Target sequence: MRLEGETVLFTDDGYTLNPLYMTGLQLAPAQKKALDSILRQYGVTLNGNALETKSSIETFAQRKHLFLQAIMRVDAFLSDVCLMT

Starting nanobody sequence: QVQLQESGGGLVQPGGSLRLSCAASGTKSSSDDVGWYRQAPGKERELVASIEDYRLNLYAESVEGRFTISRDNVKNTLYLQMNSLKPEDTAMYYCRDEDSDSWGQGTQVTVSS

Modelled complex:
């Protein structure tokens, strides 16, 4: 099976940010900027409430690792947001 | 050791939707790597979507934004929601348990006007 040059999409399908919406919390503008800064550090983008990153087959393992790290970092961020309320 | 049974395929018009199911039974290890593949006649089998880890799903570029993979661990069932179907999505769709390297029998999806 040949996959040279193909791109795949890693996504959490919104699972990381869904709990924020279920608690009714809203991010203040500064918190939104902080979230955006975290995501940029890991090359992750938002599509609605979904965290996403694209990868080639050659970069698959590296992008998977970075994406999982980003999820953990966002989880910590969300925990801090909830504790401040 | 794991038995996989796909269902939900059929004939649908372009732009339509289908939801595929893959029921798993038998002796299953604790693997979380499950996925959907497809094969059109005369083509190689290709990855469509997979669950790679906790909160980590993978999609082929050709289906991103149109297909969604999900799993119900209570029912031990894997799903593929296919929206905005195109003629090029026509293929036999298979589910696979990566840990046991087990395949289902396949379910045919045909997108034709």
């Amino acid at each position: 099976m040949r996959l040279e040059g193909e791109t795949v999409l890693f996504t959490d399908d919104g699972y990381t940010l869904n709990p924020l919406y279920m608690t009714g919390l809203q991010l203040a503008p500064a918190q939104k900027k902080a979230l955006d800064s975290i995501l940029r550090q890991y090359g992750v983008t938002l599509n609605g409430n979904a965290l996403e990153t694209k990868s080639s087959i050659e970069t698959f393992a590296q992008r998977k690792h970075l994406f999982l790290q980003a999820i953990m970092r966002v989880d910590a961020f969300l925990s801090d947001v909830c504790l401040m309320t | 050791q794991v038995q996989l049974q796909e269902s939900g395929g059929g004939l649908v018009q372009p732009g339509g939707s289908l939801r595929l199911s893959c029921a798993a039974s038998g002796t299953k290890s604790s693997s979380d790597d499950v996925g959907w593949y497809r094969q059109a006649p005369g083509k190689e089998r290709e990855l469509v979507a997979s669950i790679e880890d906790y909160r980590l799903n993978l999609y082929a570029e050709s289906v991103e934004g149109r297909f969604t993979i999900s799993r119900d661990n209570v029912k031990n069932t894997l799903y593929l929601q296919m929206n905005s179907l195109k003629p090029e999505d026509t293929a036999m769709y298979y589910c696979r348990d990566e840990d046991s390297d087990s395949w289902g029998q396949g379910t045919q999806v045909t997108v034709s006007s």

The target was a DUF1828 domain-containing protein from Anaerobutyricum hallii. The site comprised a strand running from Thr7 to Thr11, the loop bearing Asp13, and a helical surface that included Tyr15, Phe60, Lys64, Phe67, Leu68 and Ile71. The nanobody engaged it mainly through CDR2, pairing backbone with the strand and resting side chains against the helices. All structures and outcomes described here were computed, not measured. Residues are numbered sequentially along each chain, without an antibody numbering scheme, and the starting nanobody served as the first baseline.

The first design, L56F, was predicted to bind less tightly than the baseline. The binder's Leu56 had lain among Phe10, Lys64, Phe67 and Leu68 of the target. The variant could not be placed reliably, although a rigid ring may have suited this largely hydrophobic pocket less well than leucine.

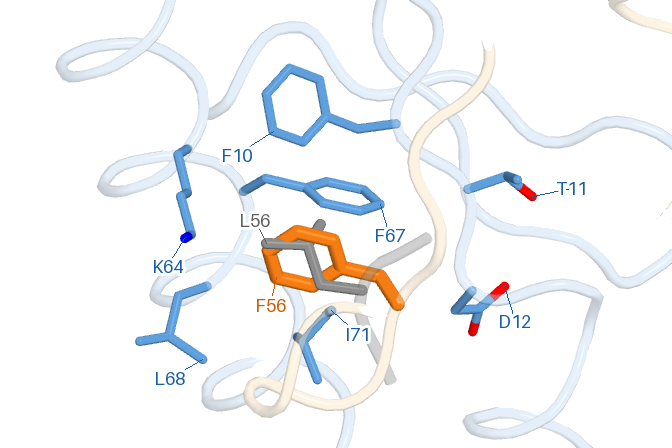
L56F beside target Phe10, Lys64, Phe67 and Leu68, with the old side chain gray, the new one orange and target residues blue. Dashes in these pictures mark polar contacts in a single prediction; the text follows the consensus of the predictions, so the two can differ.

With Y59F, the predicted grip on the target loosened greatly. The binder's Tyr59 had paired backbone with target Leu9, lain against Thr11 and hydrogen-bonded to Asp13. Removing its hydroxyl may have mattered in this particular sequence, but no dependable complex emerged to show why.

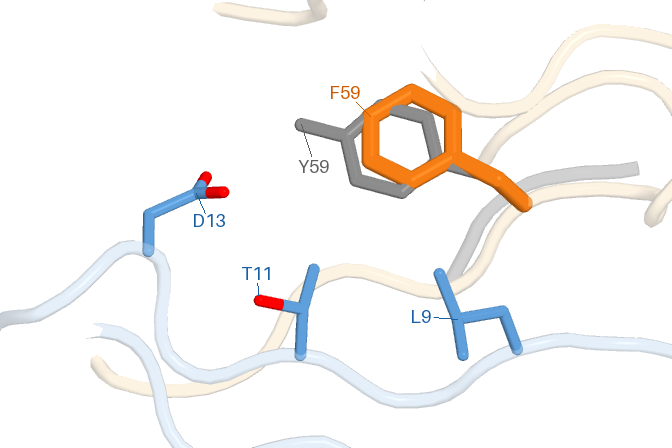
Y59F with target Leu9, Thr11 and Asp13.

Introduced together, Y54T, L56F and N57I severely impaired predicted binding. The binder's Tyr54 had only grazed target Leu68, whereas its Asn57 had paired backbone with Thr11 and hydrogen-bonded to Asp13, which an isoleucine side chain cannot do. The binding mode became uncertain, and the loss could not be divided among the edits.

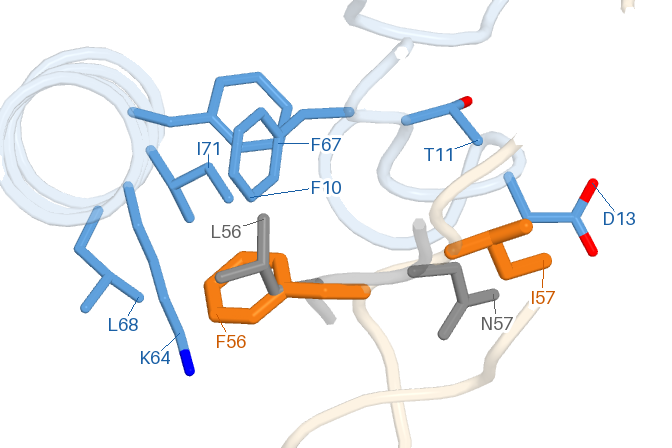
L56F and N57I with target Phe10, Thr11, Asp13 and Phe67.

L58V gave what was predicted to be a better binder, and it became the baseline. Valine kept leucine's contacts with target Val8, Phe10 and Phe60, and its branched shape, well suited to strands, may have helped the segment settle. Elsewhere, the binder's Glu52 reached Phe60 and its Glu61 formed a salt bridge with target Lys54. Hydrogen bonds from binder Arg55 to Thr16 and from binder Tyr59 to Asp13 disappeared, so neither seemed indispensable.

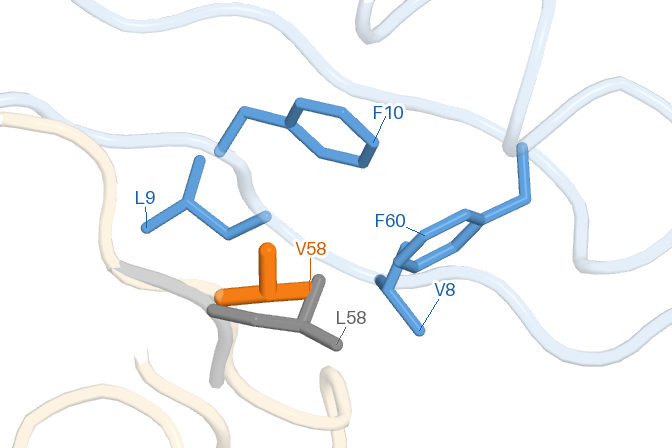
L58V with target Val8, Phe10 and Phe60.

The next design combined E52D, Y54K and R55K, and its computed affinity fell far below the baseline. The binder's Glu52 had formed a salt bridge with target Lys64, its Tyr54 and Arg55 had rested on Tyr15, and Arg55 had also paired with Asp75. Although the charges at 52 and 55 were conserved, the complex could not be modelled with confidence, leaving the cause unresolved.

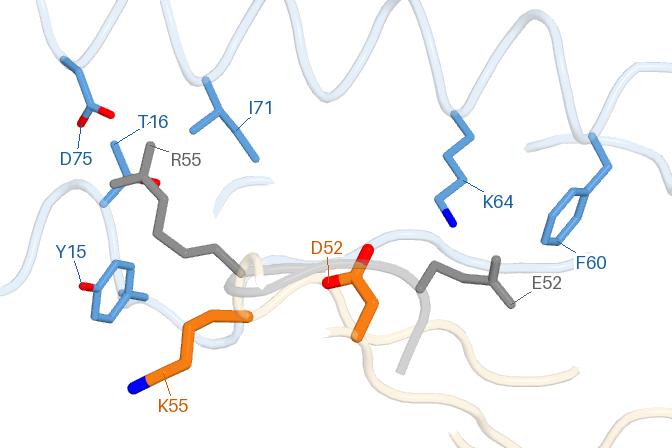
R55K and E52D with target Tyr15, Phe60, Lys64 and Asp75.

E52I alone was predicted to leave the nanobody binding much less tightly, with no trustworthy placement on the target. It removed what was then the only salt bridge to target Lys64, and may thus have left that charge without a partner.

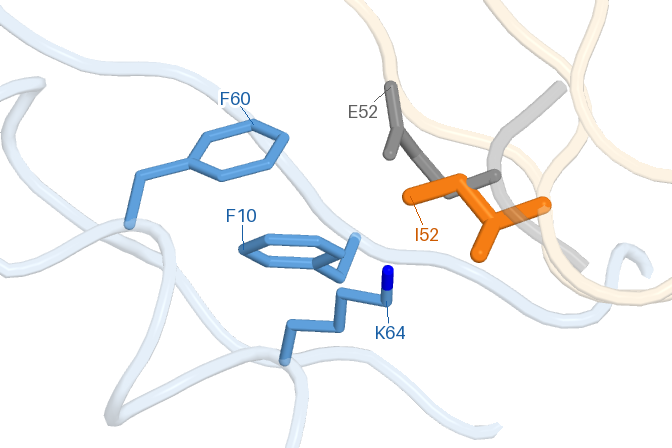
E52I with target Phe10, Phe60 and Lys64.

The modelled grip of the variant carrying Y54V, R55H and L56W also loosened sharply. These edits changed both binder residues lying on target Tyr15, gave up the salt bridge to Asp75 and put a bulky indole at position 56. Any of these could have contributed, and the structure was too uncertain to distinguish them.

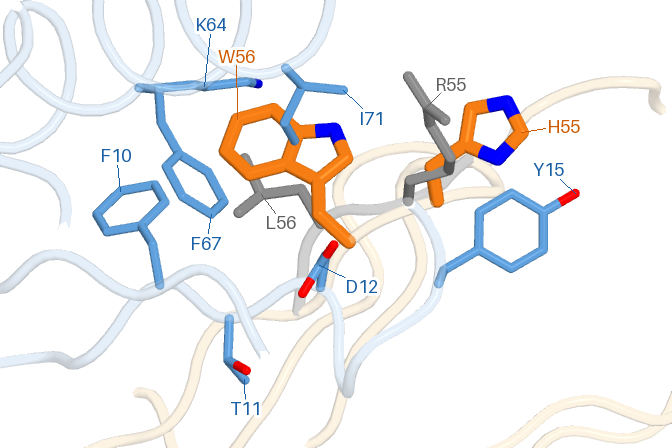
L56W and R55H with target Phe10, Tyr15, Lys64 and Phe67.

Swapped into the baseline, N57K boosted predicted binding and was carried forward. Lysine preserved the backbone bond to target Thr11, lay against Asp13 and replaced asparagine's hydrogen bond to that residue with a salt bridge. Charge complementarity was the likely benefit, perhaps aided by a new salt bridge between binder Asp53 and target Lys64.

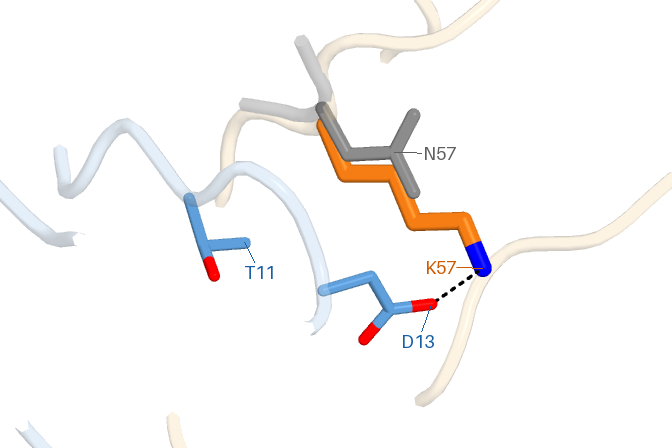
N57K with target Thr11 and Asp13.

K57H produced what was expected to be a weaker binder. Histidine still paired backbone with target Thr11 and hydrogen-bonded to Asp13, but the salt bridge was gone. Since histidine is mostly uncharged at neutral pH, this suggested that Asp13 was better served by a full positive charge.

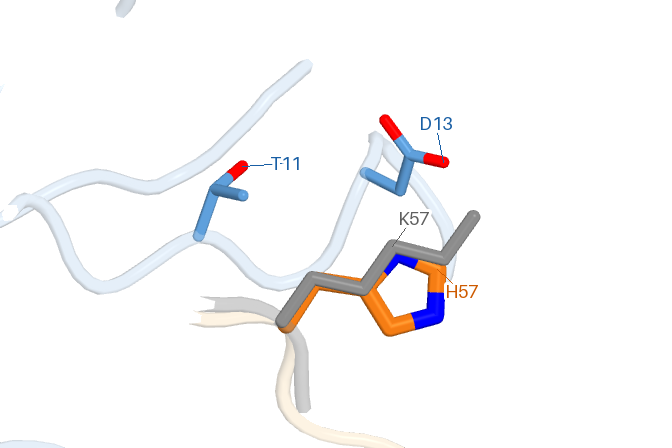
K57H with target Thr11 and Asp13.

When L56F, K57S and Y59Q were combined, predicted affinity was lowered. Phenylalanine touched more of the target than leucine had, adding Phe10, Asp12 and Lys64. Serine, however, lost Asp13, and glutamine no longer lay against Thr11. The backbone pairing survived, which pointed to the side chains without singling one out.

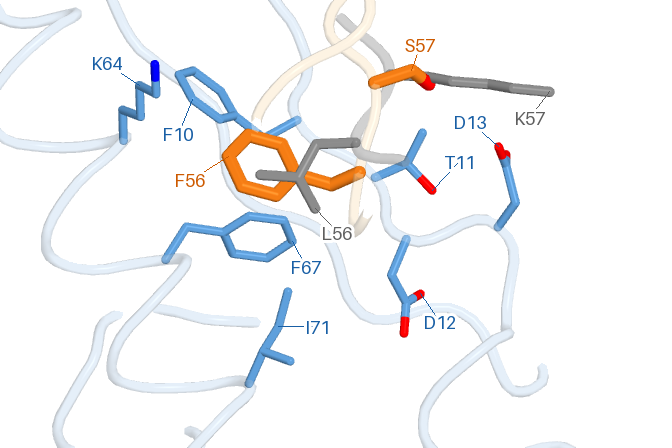
L56F and K57S with target Phe10, Asp12, Asp13 and Lys64.

Y59G weakened modelled binding by a large margin. Glycine retained the backbone bond to target Leu9 but could not cover Thr11, and the binder's framework Glu64 lost contact with Leu9. The ring presumably supplied both packing and a stiffer strand than glycine allowed.

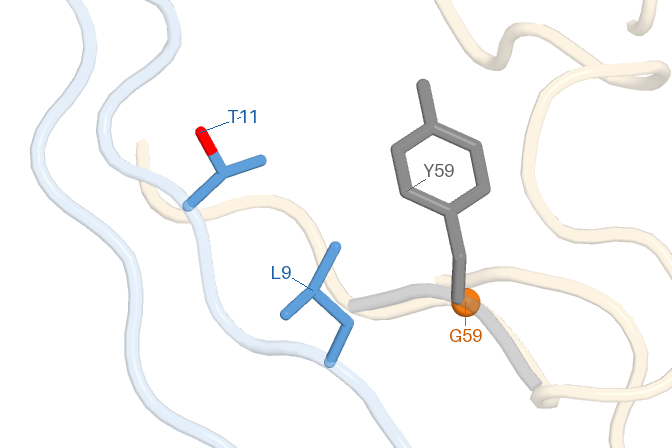
Y59G with target Leu9 and Thr11.

The predicted grip of the L56W variant was far looser than that of the baseline. Tryptophan kept leucine's contacts with target Phe67 and Leu68 and extended to Asp12, Lys64 and Ile71. The added contacts did not explain the decline, though the result agreed with L56F in suggesting a pocket ill-suited to aromatic bulk.

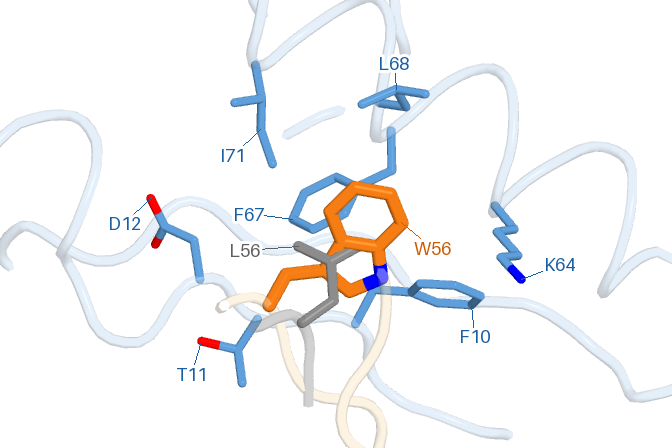
L56W with target Asp12, Lys64, Phe67, Leu68 and Ile71.

Placed in the baseline together, D53V, L56I and K57G impaired computed binding. Valine touched target Leu68, and isoleucine added Phe10 and Ile71, but the salt bridges from position 53 to Lys64 and from 57 to Asp13 were both lost. The extra hydrophobic contact apparently failed to compensate.

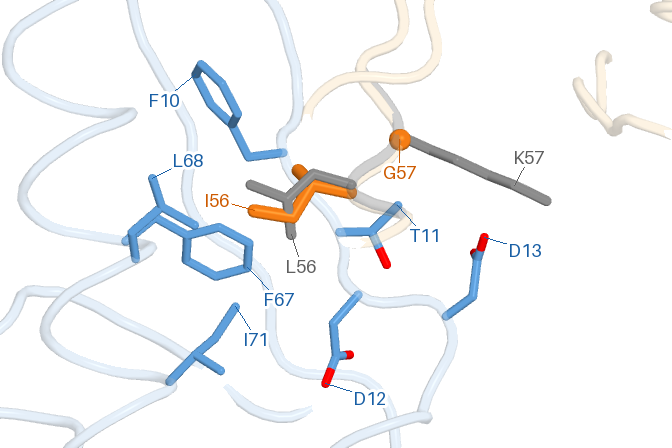
L56I and K57G with target Phe10, Asp13, Phe67 and Ile71.

D33E, L56M and Y59F together yielded what was predicted to be a stronger binder, which became the baseline. In CDR1, glutamate formed a salt bridge with target Lys64, which the shorter aspartate had only brushed. Flexible methionine kept Phe67 and Leu68 and added Lys64, while the binder's Tyr54 came to rest on Leu68. Phenylalanine preserved the contacts with Leu9 and Thr11. Y59F may have been tolerated here because Lys57 now engaged Asp13 and the tyrosine no longer did, but no single edit could be credited.

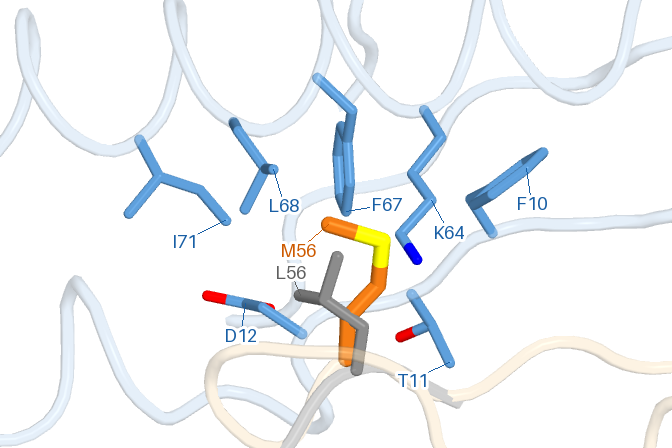
L56M with target Phe10, Lys64, Phe67 and Leu68.

With E33D, D53S and K57M, expected affinity dropped below the new baseline. Aspartate at 33 kept the salt bridge to target Lys64 this time, but serine at 53 lost its own, and methionine lay against Asp13 without pairing with its charge. A restored bridge between binder Arg55 and target Asp75 evidently did not offset these changes.

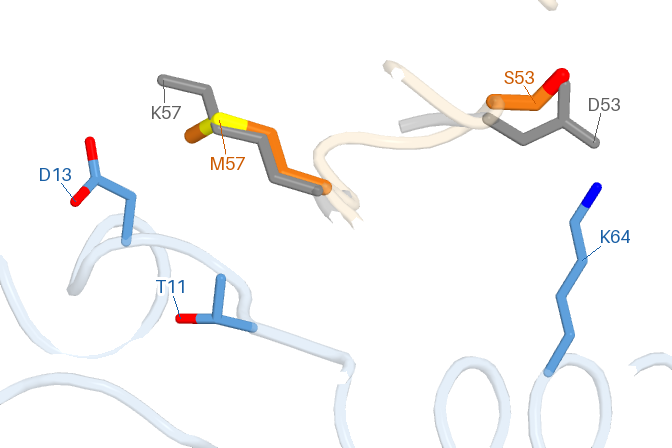
K57M and D53S with target Thr11, Asp13 and Lys64.

E52V, D53G and R55P together were predicted to tighten binding, and were kept. Valine rested on target Phe10 and Lys64 where glutamate had touched Phe60 and Lys64, and glycine made no lasting contact. Proline settled against Tyr15 and Ile71, whereas arginine had lacked a stable partner in this baseline. The salt bridges from 52 and 53 were lost, as was the contact of binder Tyr54 with Leu68. Unlike in the E52I design, however, binder Glu33 was available to pair with Lys64. Glycine and proline may also have favored the loop's turn, though their effects were not isolated.

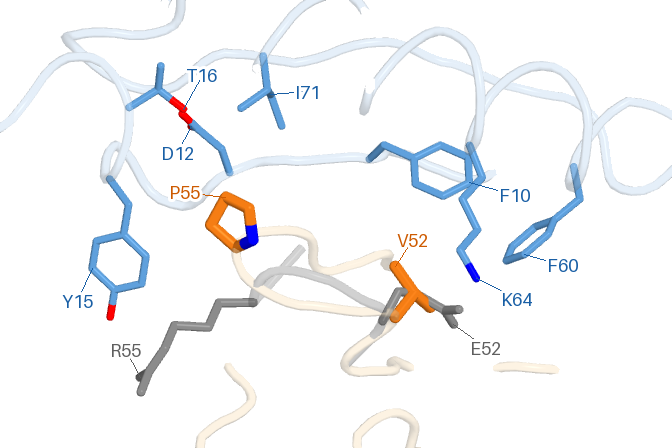
E52V and R55P with target Phe10, Tyr15, Lys64 and Ile71.

This design was the best overall, with a confidently modelled interface and predicted binding far stronger than at the start. It carried D33E, E52V, D53G, R55P, L56M, N57K, L58V and Y59F.

Final nanobody sequence: QVQLQESGGGLVQPGGSLRLSCAASGTKSSSDEVGWYRQAPGKERELVASIVGYPMKVFAESVEGRFTISRDNVKNTLYLQMNSLKPEDTAMYYCRDEDSDSWGQGTQVTVSS

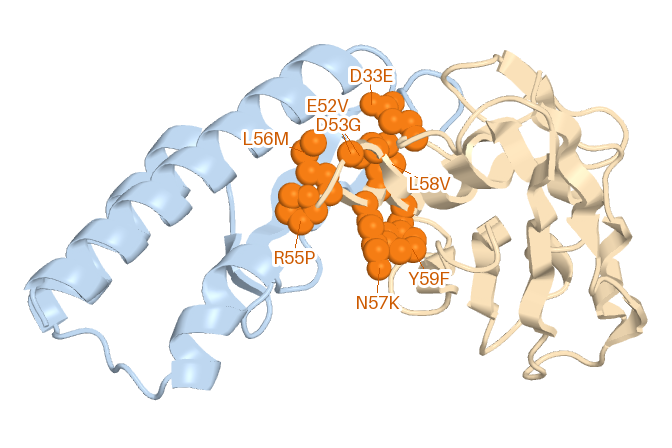
The final complex, with the target pale blue, the binder pale orange and side chains that differ from the start as orange spheres.

The predictions favored a binder whose positions 57, 59 and 61 paired backbone with target Thr11, Leu9 and Thr7. Along that stretch they favored lysine at 57 for Asp13, a compact valine at 58 for Val8, Phe10 and Phe60, and an aromatic ring at 59 over Thr11. On the helices, the best design set a flexible methionine at 56 against Phe67 and Leu68, and proline at 55 against Tyr15 and Ile71. Target Lys64 appeared to need an acidic partner, and a hydrophobic residue at 52 was favored only in a design that supplied one from position 33. The predictions disfavored aromatic bulk at 56, replacing lysine at 57 with an uncharged residue, and stripping the side chain from 59.